# Mutating an antibody Fv against a bS18 alanine N-acetyltransferase

The surface covered by this antibody was a stretch of β-strands bordered by loops and a helix, where hydrophobic side chains lay among acidic and basic ones. It belonged to the [ribosomal protein bS18]-alanine N-acetyltransferase of Myxococcia.

Target sequence: MTHHDLPKVMDIQRVAFTNPWSFDMVQKELTQEWSTVLLVEEDGPGGVEVRGFSIFWLVTDEMHLLNVAIDHAHRRRGLGRLVIEASLEKARAHKCRIATLEVRRSNDAAIALYGSLGFRAVGMRPAYYTDNREDAVVMIKDF

Starting Fv: VH: QVQLVQSGAEVKKPGSSVKVSCKVSGGITSYYYFNWVRQAPGQGLEWMGRIKPSSGRTNYAQKFQGRVTITADESTSTAYMELSSLRSEDTAVYYCARQFLRWGFDIWGQGTMVTVSS VL: DIQMTQSPSSLSASVGDRVTITCQASQDIYYLVNWYQHKPGKAPNLLISDASNLQTGVPSRFSGSGSGTHFTFTISSLQPEDIATYYCQHNLFPPAWTFGQGTKLEIK

Co-folded model of the target and the binder:
């Protein structure tokens, strides 16, 4: 991802989340050695189009999957699974031993998707999400 | 409920070593770090180092590099901190603390007073 | 190295007062700050993680906010049992190793 992709990423962020990351937060990820923003891109009539992204950290032997979103207009095409699998392959290449994430307790679909990718629930963060004080399920995958 | 229980208070001579233990009631898993933090009289909290027991990897504060050794024994669910070449300024309460992945230190041991006097 | 500077170093307030403590980081640490309460004779107690996430069992009068380099810890209505020293800690990788110097809170 480059700086030129930020507007498209922010558009997806604002639609996908009730409490989206700020422009400054996403911009800073581009400058951190341990941070990666992967894009889901497709060729279209007017050139390459961004359909989604992931944001993750690779730190020591751990991957922290922080943010994943797919453009609402392009959901249910397996793109979410695709970007998460690509992110996990980056972690594997980095010799990570575990991957971890937080997900809303109510988000049964995401929990099921992560489960199909080898994540398991290991804990809860009470009232983690500030918009509605929803708990987060903490999930871990061992490589 | 997870508890961290530390070994008892110690009085040591300058130049000697001390080894403090920290037993974890819930066992050791791949997603916890164990940190050591001390507080000298009248001073603030000072991070010394940590271990990830599943890998044996350690990180030490630069101030303690070369004097501190942090280890863990998964079979006994116990973490250890050894500080060598003790000086009077090493007199402090020493805490072990559990850290879930990248988050804060959520569970602390009761503290171990180490007094270094001649 | 990342330095954490707390203000004030000590504070005296009355029961029921709103108390505010700040923490300044020497570089951008995102939201990666924790707040601890430390009472004499007891182990430190984690109150807030990641700037604003209250730990289980922590009273709702405690709150935190901020990002980047400036962070705020607030007690909305001070209670007698809140007498303690409060510490901020950065948690930016790798590893978490710097506490602020502490803020001693006393009741007038």
């Amino acid at each position: 991802m480059t700086h030129h992709d930020l507007p498209k990423v922010m558009d997806i962020q604002r639609v996908a989340f009730t409490n989206p990351w700020s422009f400054d937060m996403v911009q800073k990820e581009l400058t951190q050695e341990w941070s990666t923003v992967l894009l889901v891109e497709e060729d279209g009539p007017g050139g390459v189009e961004v359909r989604g992204f992931s944001i993750f950290w690779l730190v020591t032997d751990e991957m922290h999957l922080l943010n994943v979103a797919i453009d609402h207009a392009h959901r249910r095409r397996g793109l979410g699974r695709l970007v998460i699998e690509a992110s996990l392959e980056k972690a594997r290449a980095h010799k990570c031993r575990i991957a971890t994430l937080e997900v809303r307790r109510s988000n049964d679909a995401a929990i099921a998707l992560y489960g199909s990718l080898g994540f398991r629930a290991v804990g809860m963060r009470p009232a983690y999400y500030t918009d509605n004080r929803e708990d987060a399920v903490v999930m871990i995958k061992d490589f | 409920q997870v508890q961290l229980v530390q070994s008892g208070a110690e009085v040591k001579k300058p130049g000697s070593s001390v080894k403090v233990s920290c037993k974890v009631s819930g066992g050791i898993t791949s997603y916890y770090y164990f940190n050591w933090v001390r507080q000298a009289p009248g001073q603030g909290l000072e991070w010394m180092g940590r271990i990830k027991p599943s890998s044996g990897r350690t990180n030490y504060a630069q101030k303690f590099q070369g004097r501190v050794t942090i280890t863990a024994d998964e079979s006994t669910s116990t973490a250890y901190m050894e500080l060598s070449s003790l000086r009077s300024e090493d007199t402090a309460v020493y805490y072990c603390a559990r850290q879930f992945l990248r988050w804060g230190f959520d569970i602390w041991g009761q503290g171990t007073m180490v007094t270094v006097s001649s | 190295d990342i330095q954490m500077t707390q203000s004030p170093s000590s504070l005296s307030a009355s029961v029921g007062d709103r108390v505010t403590i700040t923490c300044q980081a020497s570089q951008d640490i995102y939201y990666l700050v924790n707040w601890y309460q430390h009472k004499p004779g007891k182990a430190p107690n984690l109150l807030i993680s990641d700037a604003s996430n209250l730990q289980t069992g922590v009273p709702s009068r405690f709150s935190g906010s901020g990002s980047g380099t400036h962070f705020t810890f607030t007690i909305s209505s001070l209670q007698p049992e809140d007498i303690a020293t409060y510490y901020c800690q950065h948690n930016l990788f790798p590893p978490a190793w710097t506490f602020g110097q502490g803020t001693k809170l006393e009741i007038k």

Every gain, loss and neutral effect described here was a computational estimate, as was every structure. Antibody residues carry the prefix VH or VL, and all others are the target's. Numbering is sequential along each chain.

## VL Y30S, VL Y31L and VL N53Y

Our calculations indicated that these mutations favored complex formation relative to the starting Fv. VL Y30 had lain against K28, E29, Q32 and W57, hydrogen-bonding to E29 and the K28 backbone, whereas serine only grazed W57. VL L31 lost the contact with M25, and VL Y53 set an aromatic ring against Y128, where asparagine had been.

The local losses did not explain the gain, though new hydrogen bonds from VH S30 to D142 and VH R102 to H64 may have contributed. This mutant became the running best.

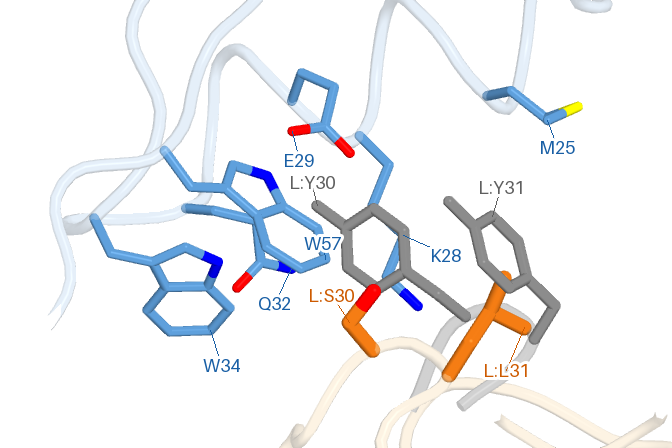
VL Y30S and VL Y31L near M25, K28, E29 and W57, with old side chains gray, new ones orange and target residues blue. Throughout, dashed lines are the polar contacts of just the one model drawn; the discussion ignores those that don't recur across predictions.

## VH S55Q, VH L101N and VH R102Q

In this mutant, the predicted interaction was greatly weakened. VH S55 had rested on R97, VH L101 on E62, I98 and T100, and VH R102 on W57 and H64. No reliable pose emerged, so a cost from removing hydrophobic surface and positive charge from CDR-H3 could only be inferred. The running best stood.

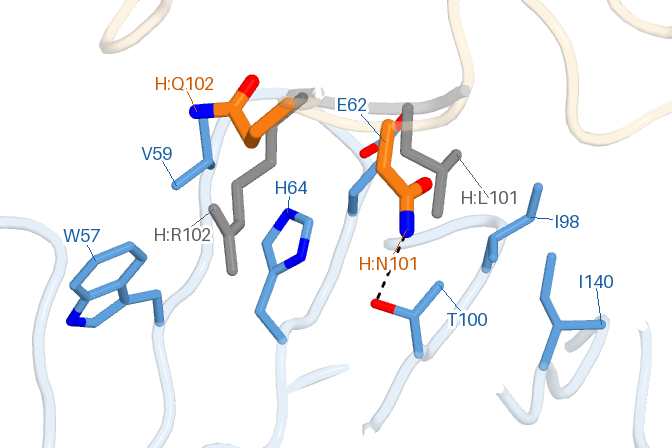
VH L101N and VH R102Q with W57, E62, H64, I98 and T100.

## VH S30H, VL S30L and VL Y53M

The computed verdict on this set was a large loss. It replaced the serine bonded to D142, the serine near W57 and the ring lying on Y128. The complex could not be modelled with confidence, leaving the cause unresolved, and the mutations were dropped.

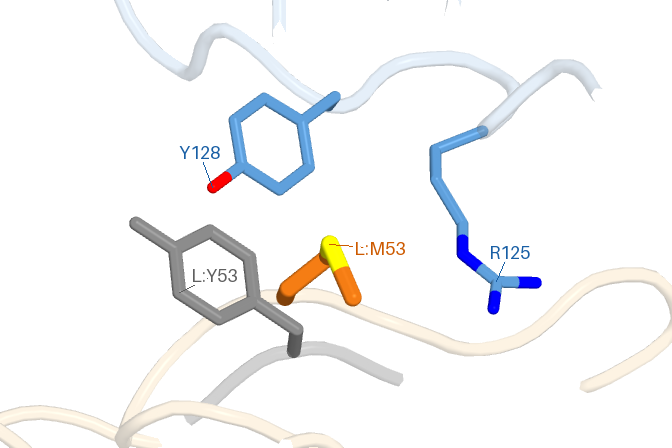
VL Y53M beside R125 and Y128.

## VH S55N, VL Y53H and VL F93P

Our calculations indicated that this combination disfavored complex formation. VH N55 traded contact with R97 for a hydrogen bond to D61, and VL H53 stayed on Y128 while bonding to its backbone. VL P93 retained V59 but lost the phenylalanine's contact with W34, and VH L101 left I98.

Lost packing may have outweighed the polar gains, which included salt bridges to E62 and E102. The running best was unchanged.

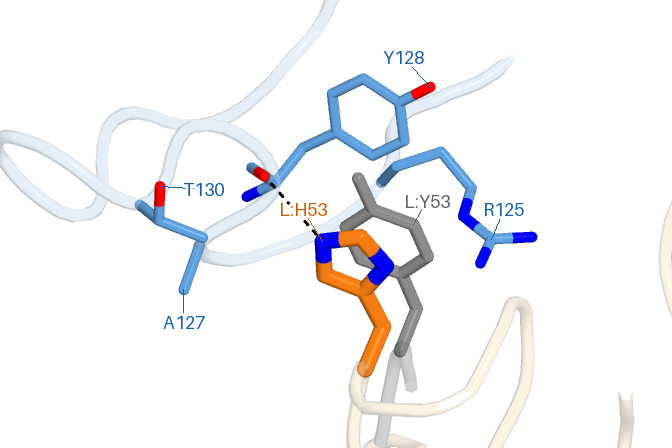
VL Y53H among R125, A127 and Y128.

## VH Y33W, VL S30R and VL F93P

In this mutant, the modelled interaction was strengthened. VH W33 gave up the tyrosine's hydrogen bond to D61 but kept one to E62, and its larger ring covered T60 and E62. VL R30 reached E29 to form a salt bridge. This time VL P93 nestled against W34, W57 and V59, with a backbone hydrogen bond to W34.

The same proline had appeared in the preceding, weaker mutant, so its fit probably depended on the accompanying mutations. All three were carried into the new running best.

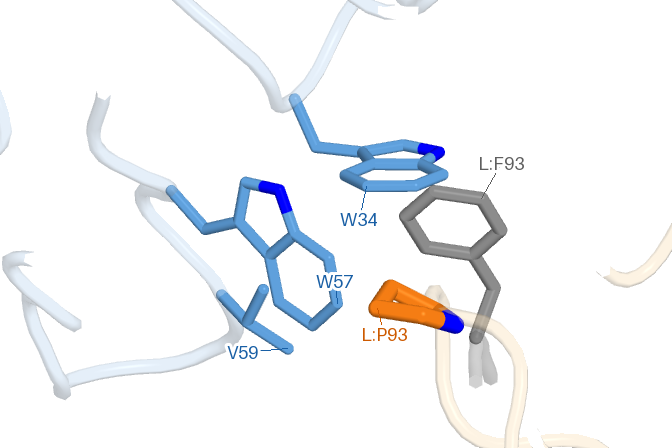
VL F93P with W34, W57 and V59, the old binder superimposed on the new pose.

## VH R57E, VL Y53L and VL P93A

These mutations drew a computed verdict of a large loss. VH E57 hydrogen-bonded to the D61 backbone but brought its negative charge close to that aspartate. VL L53 held Y128 while losing R125 and the hydrogen bond to the P126 backbone, and VL A93 retained only V59. Repulsion and thinner packing were both plausible causes, and none of the mutations was kept.

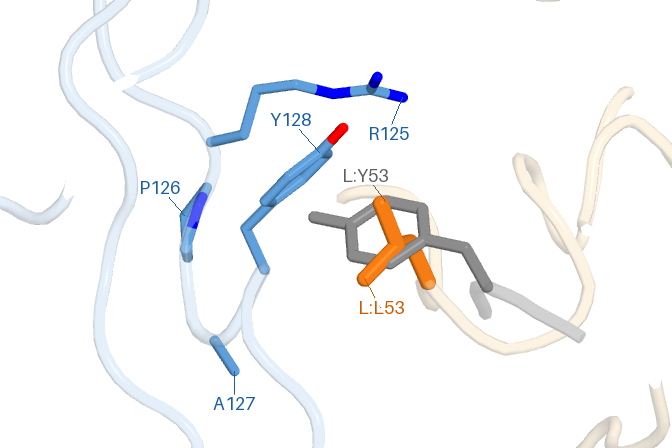
VL Y53L alongside R125, P126 and Y128.

## VH K52D, VL R30Q and VL L92H

Our calculations indicated that this set strongly disfavored complex formation. VH K52 had formed salt bridges with D61 and E62. Aspartate paired with R97 instead, but sat near the like-charged D61. VL Q30 reduced the E29 salt bridge to a hydrogen bond while touching W57, and VL H92 remained on W34. Reversing a charge beside two acidic residues seemed the likeliest liability. The running best held.

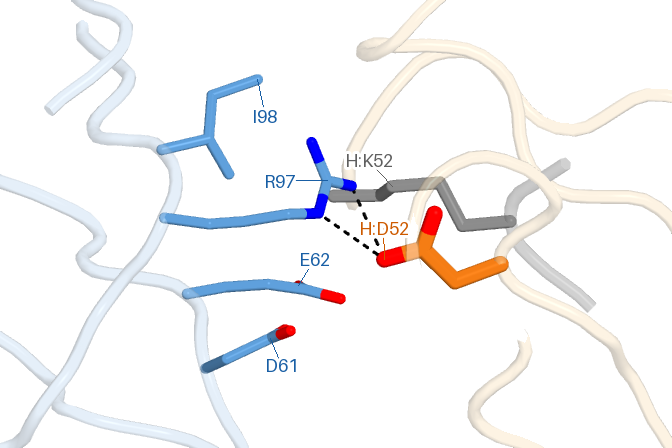
VH K52D near D61, E62 and R97.

## VH Y31R, VL R30E and VL Y53L

Here the predicted interaction was much weaker. VH R31 gained a salt bridge to D142 and kept I140, but left V122 and approached the positive R120. VL E30 faced E29 with a like charge, and VL L53 again lost R125 and P126. The new salt bridge apparently could not pay for the repulsion and lost packing, and the mutant was discarded.

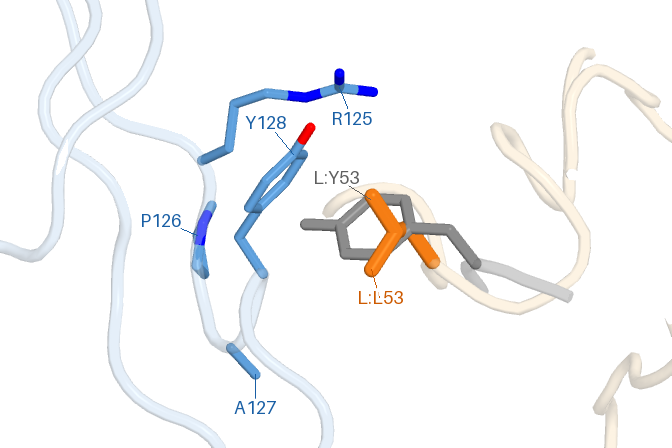
VL Y53L with R125, P126, A127 and Y128.

## VH S30V, VH R50H and VL L32E

The verdict for this trio was a large predicted loss. Valine lacked the hydroxyl with which VH S30 had bonded to D142, and VH H50 lost the arginine's hydrogen bond to T60. VL L32 had leaned on W57, whereas glutamate found no stable partner. Each mutation removed a contact, so the blame could not be apportioned. All were set aside.

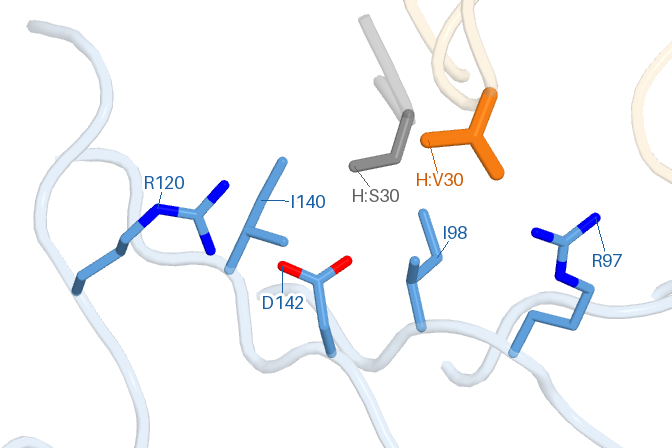
VH S30V near R97, I98 and D142.

## VH S55P, VL R30M and VL L92I

Our calculations indicated that these mutations were roughly neutral toward complex formation. VH P55 kept R97 but lost the hydrogen bond to D61. VL M30 exchanged the E29 salt bridge for packing against K28 and W57, and VL I92 touched W34 as leucine had. New nonpolar contact may have offset the polar losses. The running best stayed in place.

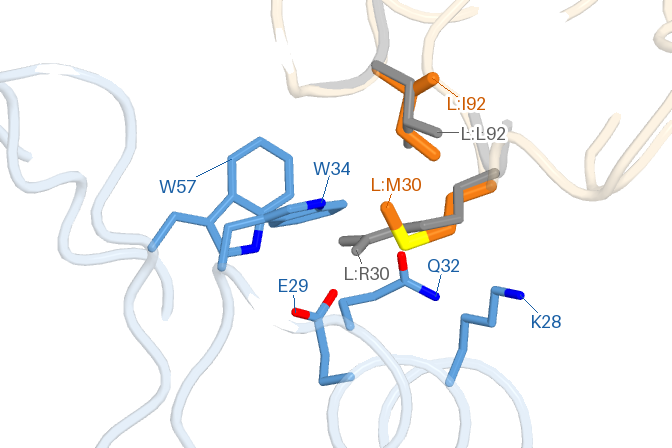
VL R30M and VL L92I with K28, E29, W34 and W57.

## VH R102S, VL Y53F and VL P95L

In this mutant, the computed interaction was severely weakened. VH R102 had lain against H64 and paired with E102, VL Y53 had bonded to the P126 backbone, and VL P95 had touched V59. Serine lacked the charge and phenylalanine the hydroxyl, but without a trustworthy pose these explanations remained tentative. Nothing was carried forward.

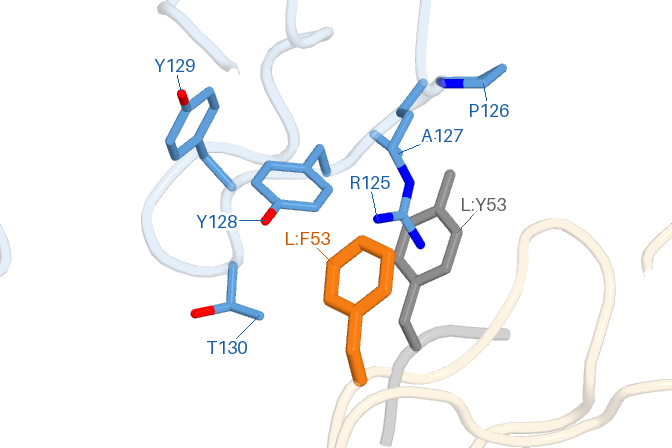
VL Y53F beside R125, P126 and Y128.

## VH K52Y, VH L101F and VL S49A

The modelled verdict on these mutations was a loss. VH F101 extended the leucine's contacts with T100 and I140 to E62, H64 and I98. However, VH Y52 surrendered the salt bridges to D61 and E62 for contact with I98, and VL A49 could not hydrogen-bond to R125. Broader packing apparently did not replace those polar pairings, and the running best remained.

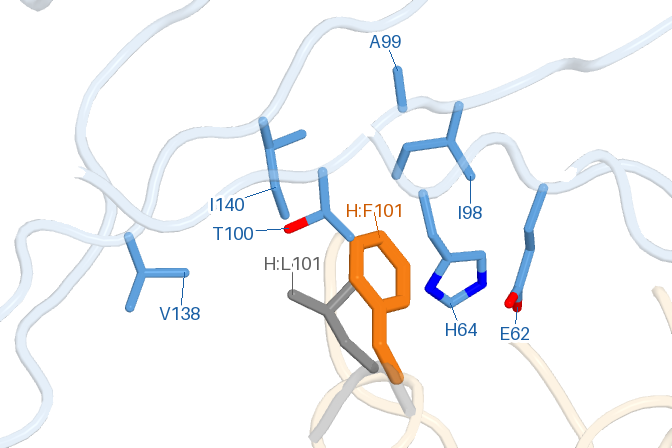
VH L101F among E62, H64, I98, T100 and I140.

## VH Y31K, VH W103Q and VL S49M

Our calculations indicated that this combination strongly disfavored complex formation. VH K31, like arginine earlier, paired with D142 but approached R120, and it swapped V122 and I140 for I98. VH W103 had spanned E102, R125 and V138, whereas glutamine merely brushed R125. VL M49 lost the hydrogen bond to R125. Removing two aromatic rings from the strands was probably costly, and the mutant was dropped.

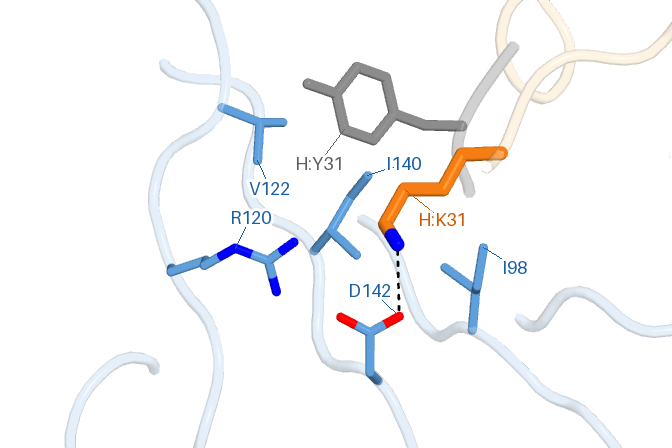
VH Y31K with R120, V122, I140 and D142.

## VL L31Y, VL P94L and VL P95T

With these mutations, the predicted interaction was strengthened. VL L94 settled against W34, which proline had scarcely reached. The restored VL Y31 only skimmed W57, and VL T95 gave up contact with V59. Elsewhere, VH R102 gained packing against W57 and a hydrogen bond to H64.

Replacing two prolines may have let CDR-L3 sit more comfortably, although no mutation was tested alone. This mutant became the running best.

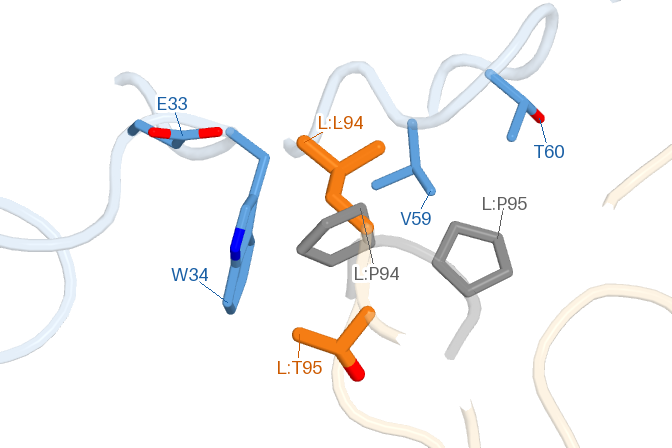
VL P94L and VL P95T near W34, V59 and T60.

## VH Y31L, VH K52Q and VL P93V

This set returned a large computed loss. VH L31 preserved contact with V122 and I140, but neutral VH Q52 lost the salt bridges to D61 and E62. VL V93 withdrew from W34 and W57, making only glancing contact with V59 and T60. A new salt bridge from VH R57 to D61 seemingly could not compensate, and the running best was retained.

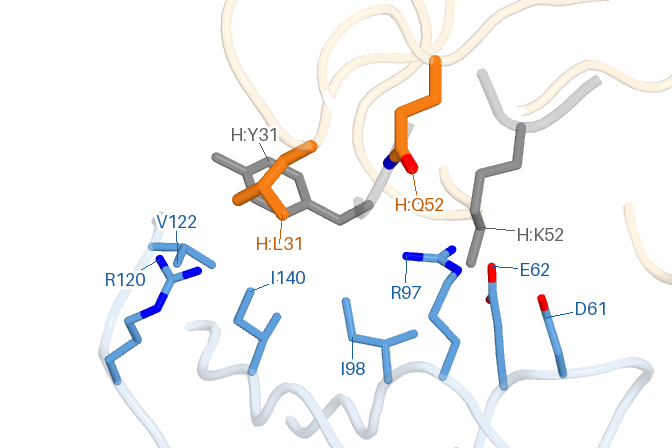
VH Y31L and VH K52Q with D61, E62, V122 and I140.

## VH W33Y, VH R102P and VL Y53Q

Our calculations indicated that these mutations strongly disfavored complex formation. VH Y33 still bonded to E62 but left T60. VH P102 lost the E102 salt bridge and H64 hydrogen bond, and hardly reached W57 or H64. VL Q53 kept Y128 and bonded to its backbone, but lost R125 and P126. Proline's lack of reach and charge was a likely contributor. The mutations were not adopted.

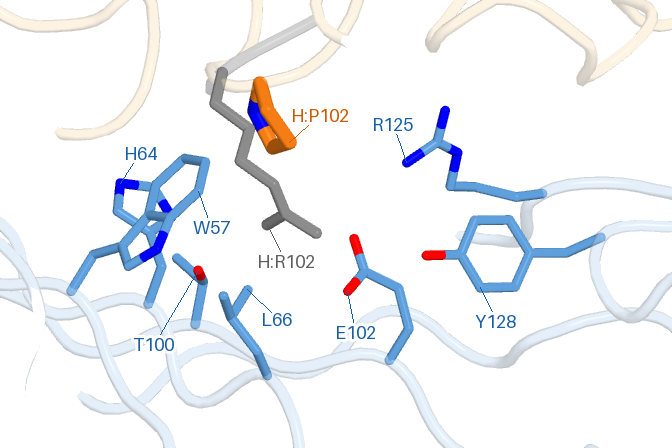
VH R102P with W57, H64 and E102.

## VH S30N, VH W33A and VH L101K

In this mutant, the modelled interaction was greatly weakened. VH N30 kept the bond to D142 and added I98, while VH K101 left I140, touched H64, bonded to T100 and paired with E102. VH A33 lost the tryptophan's hold on T60 and E62, and VH R102 lost its bond to H64. The missing ring, or adjacent positive charges in CDR-H3, may have outweighed the additions. The running best stood.

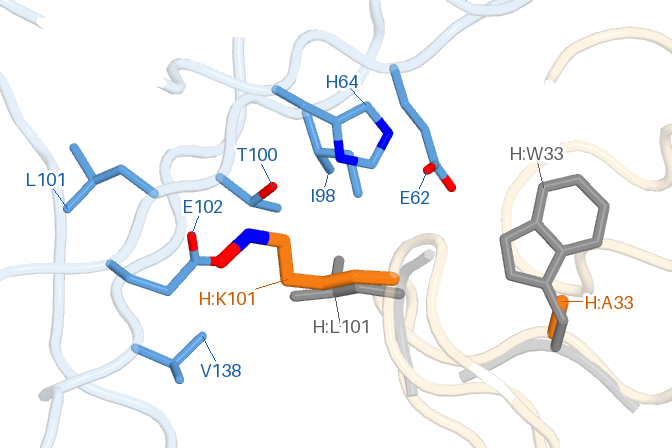
VH L101K and VH W33A near E62, H64, T100 and E102.

## The final design and what the target favored

The best design overall came from the VL L31Y, VL P94L and VL P95T mutant. Its net changes from the start were VH Y33W, VL Y30R, VL N53Y, VL F93P, VL P94L and VL P95T. It was predicted to be far better than the starting Fv, with a confidently modelled interface.

Final Fv: VH: QVQLVQSGAEVKKPGSSVKVSCKVSGGITSYYWFNWVRQAPGQGLEWMGRIKPSSGRTNYAQKFQGRVTITADESTSTAYMELSSLRSEDTAVYYCARQFLRWGFDIWGQGTMVTVSS VL: DIQMTQSPSSLSASVGDRVTITCQASQDIRYLVNWYQHKPGKAPNLLISDASYLQTGVPSRFSGSGSGTHFTFTISSLQPEDIATYYCQHNLPLTAWTFGQGTKLEIK

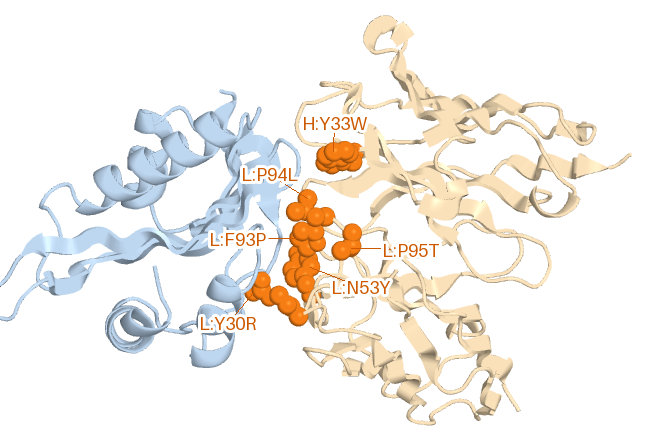
The whole final complex, with the target pale blue, the binder pale orange and side chains that differ from the start as orange spheres.

Because mutations came in groups, the preferences at single positions remained inferences. The predictions favored positive side chains facing the target's acids, with VH K52 at D61 and E62, and VH R102 at E102. VL R30 suited E29, though a mutant with methionine there fared about as well. Small hydroxyl side chains at VH S30 and VL S49 supplied hydrogen bonds to D142 and R125.

They also favored aromatic coverage, with VH Y31 on V122 and I140, VH W33 at T60 and E62, VH W103 on R125 and V138, and VL Y53 along R125, P126 and Y128. The patch formed by W34, W57 and V59 suited the nonpolar VL L32, VL L92, VL P93 and VL L94.

The predictions argued against acidic residues beside D61 or E29, basic ones beside R120, and shortening VH W33, VH R102 or VH W103, even when new contacts appeared elsewhere.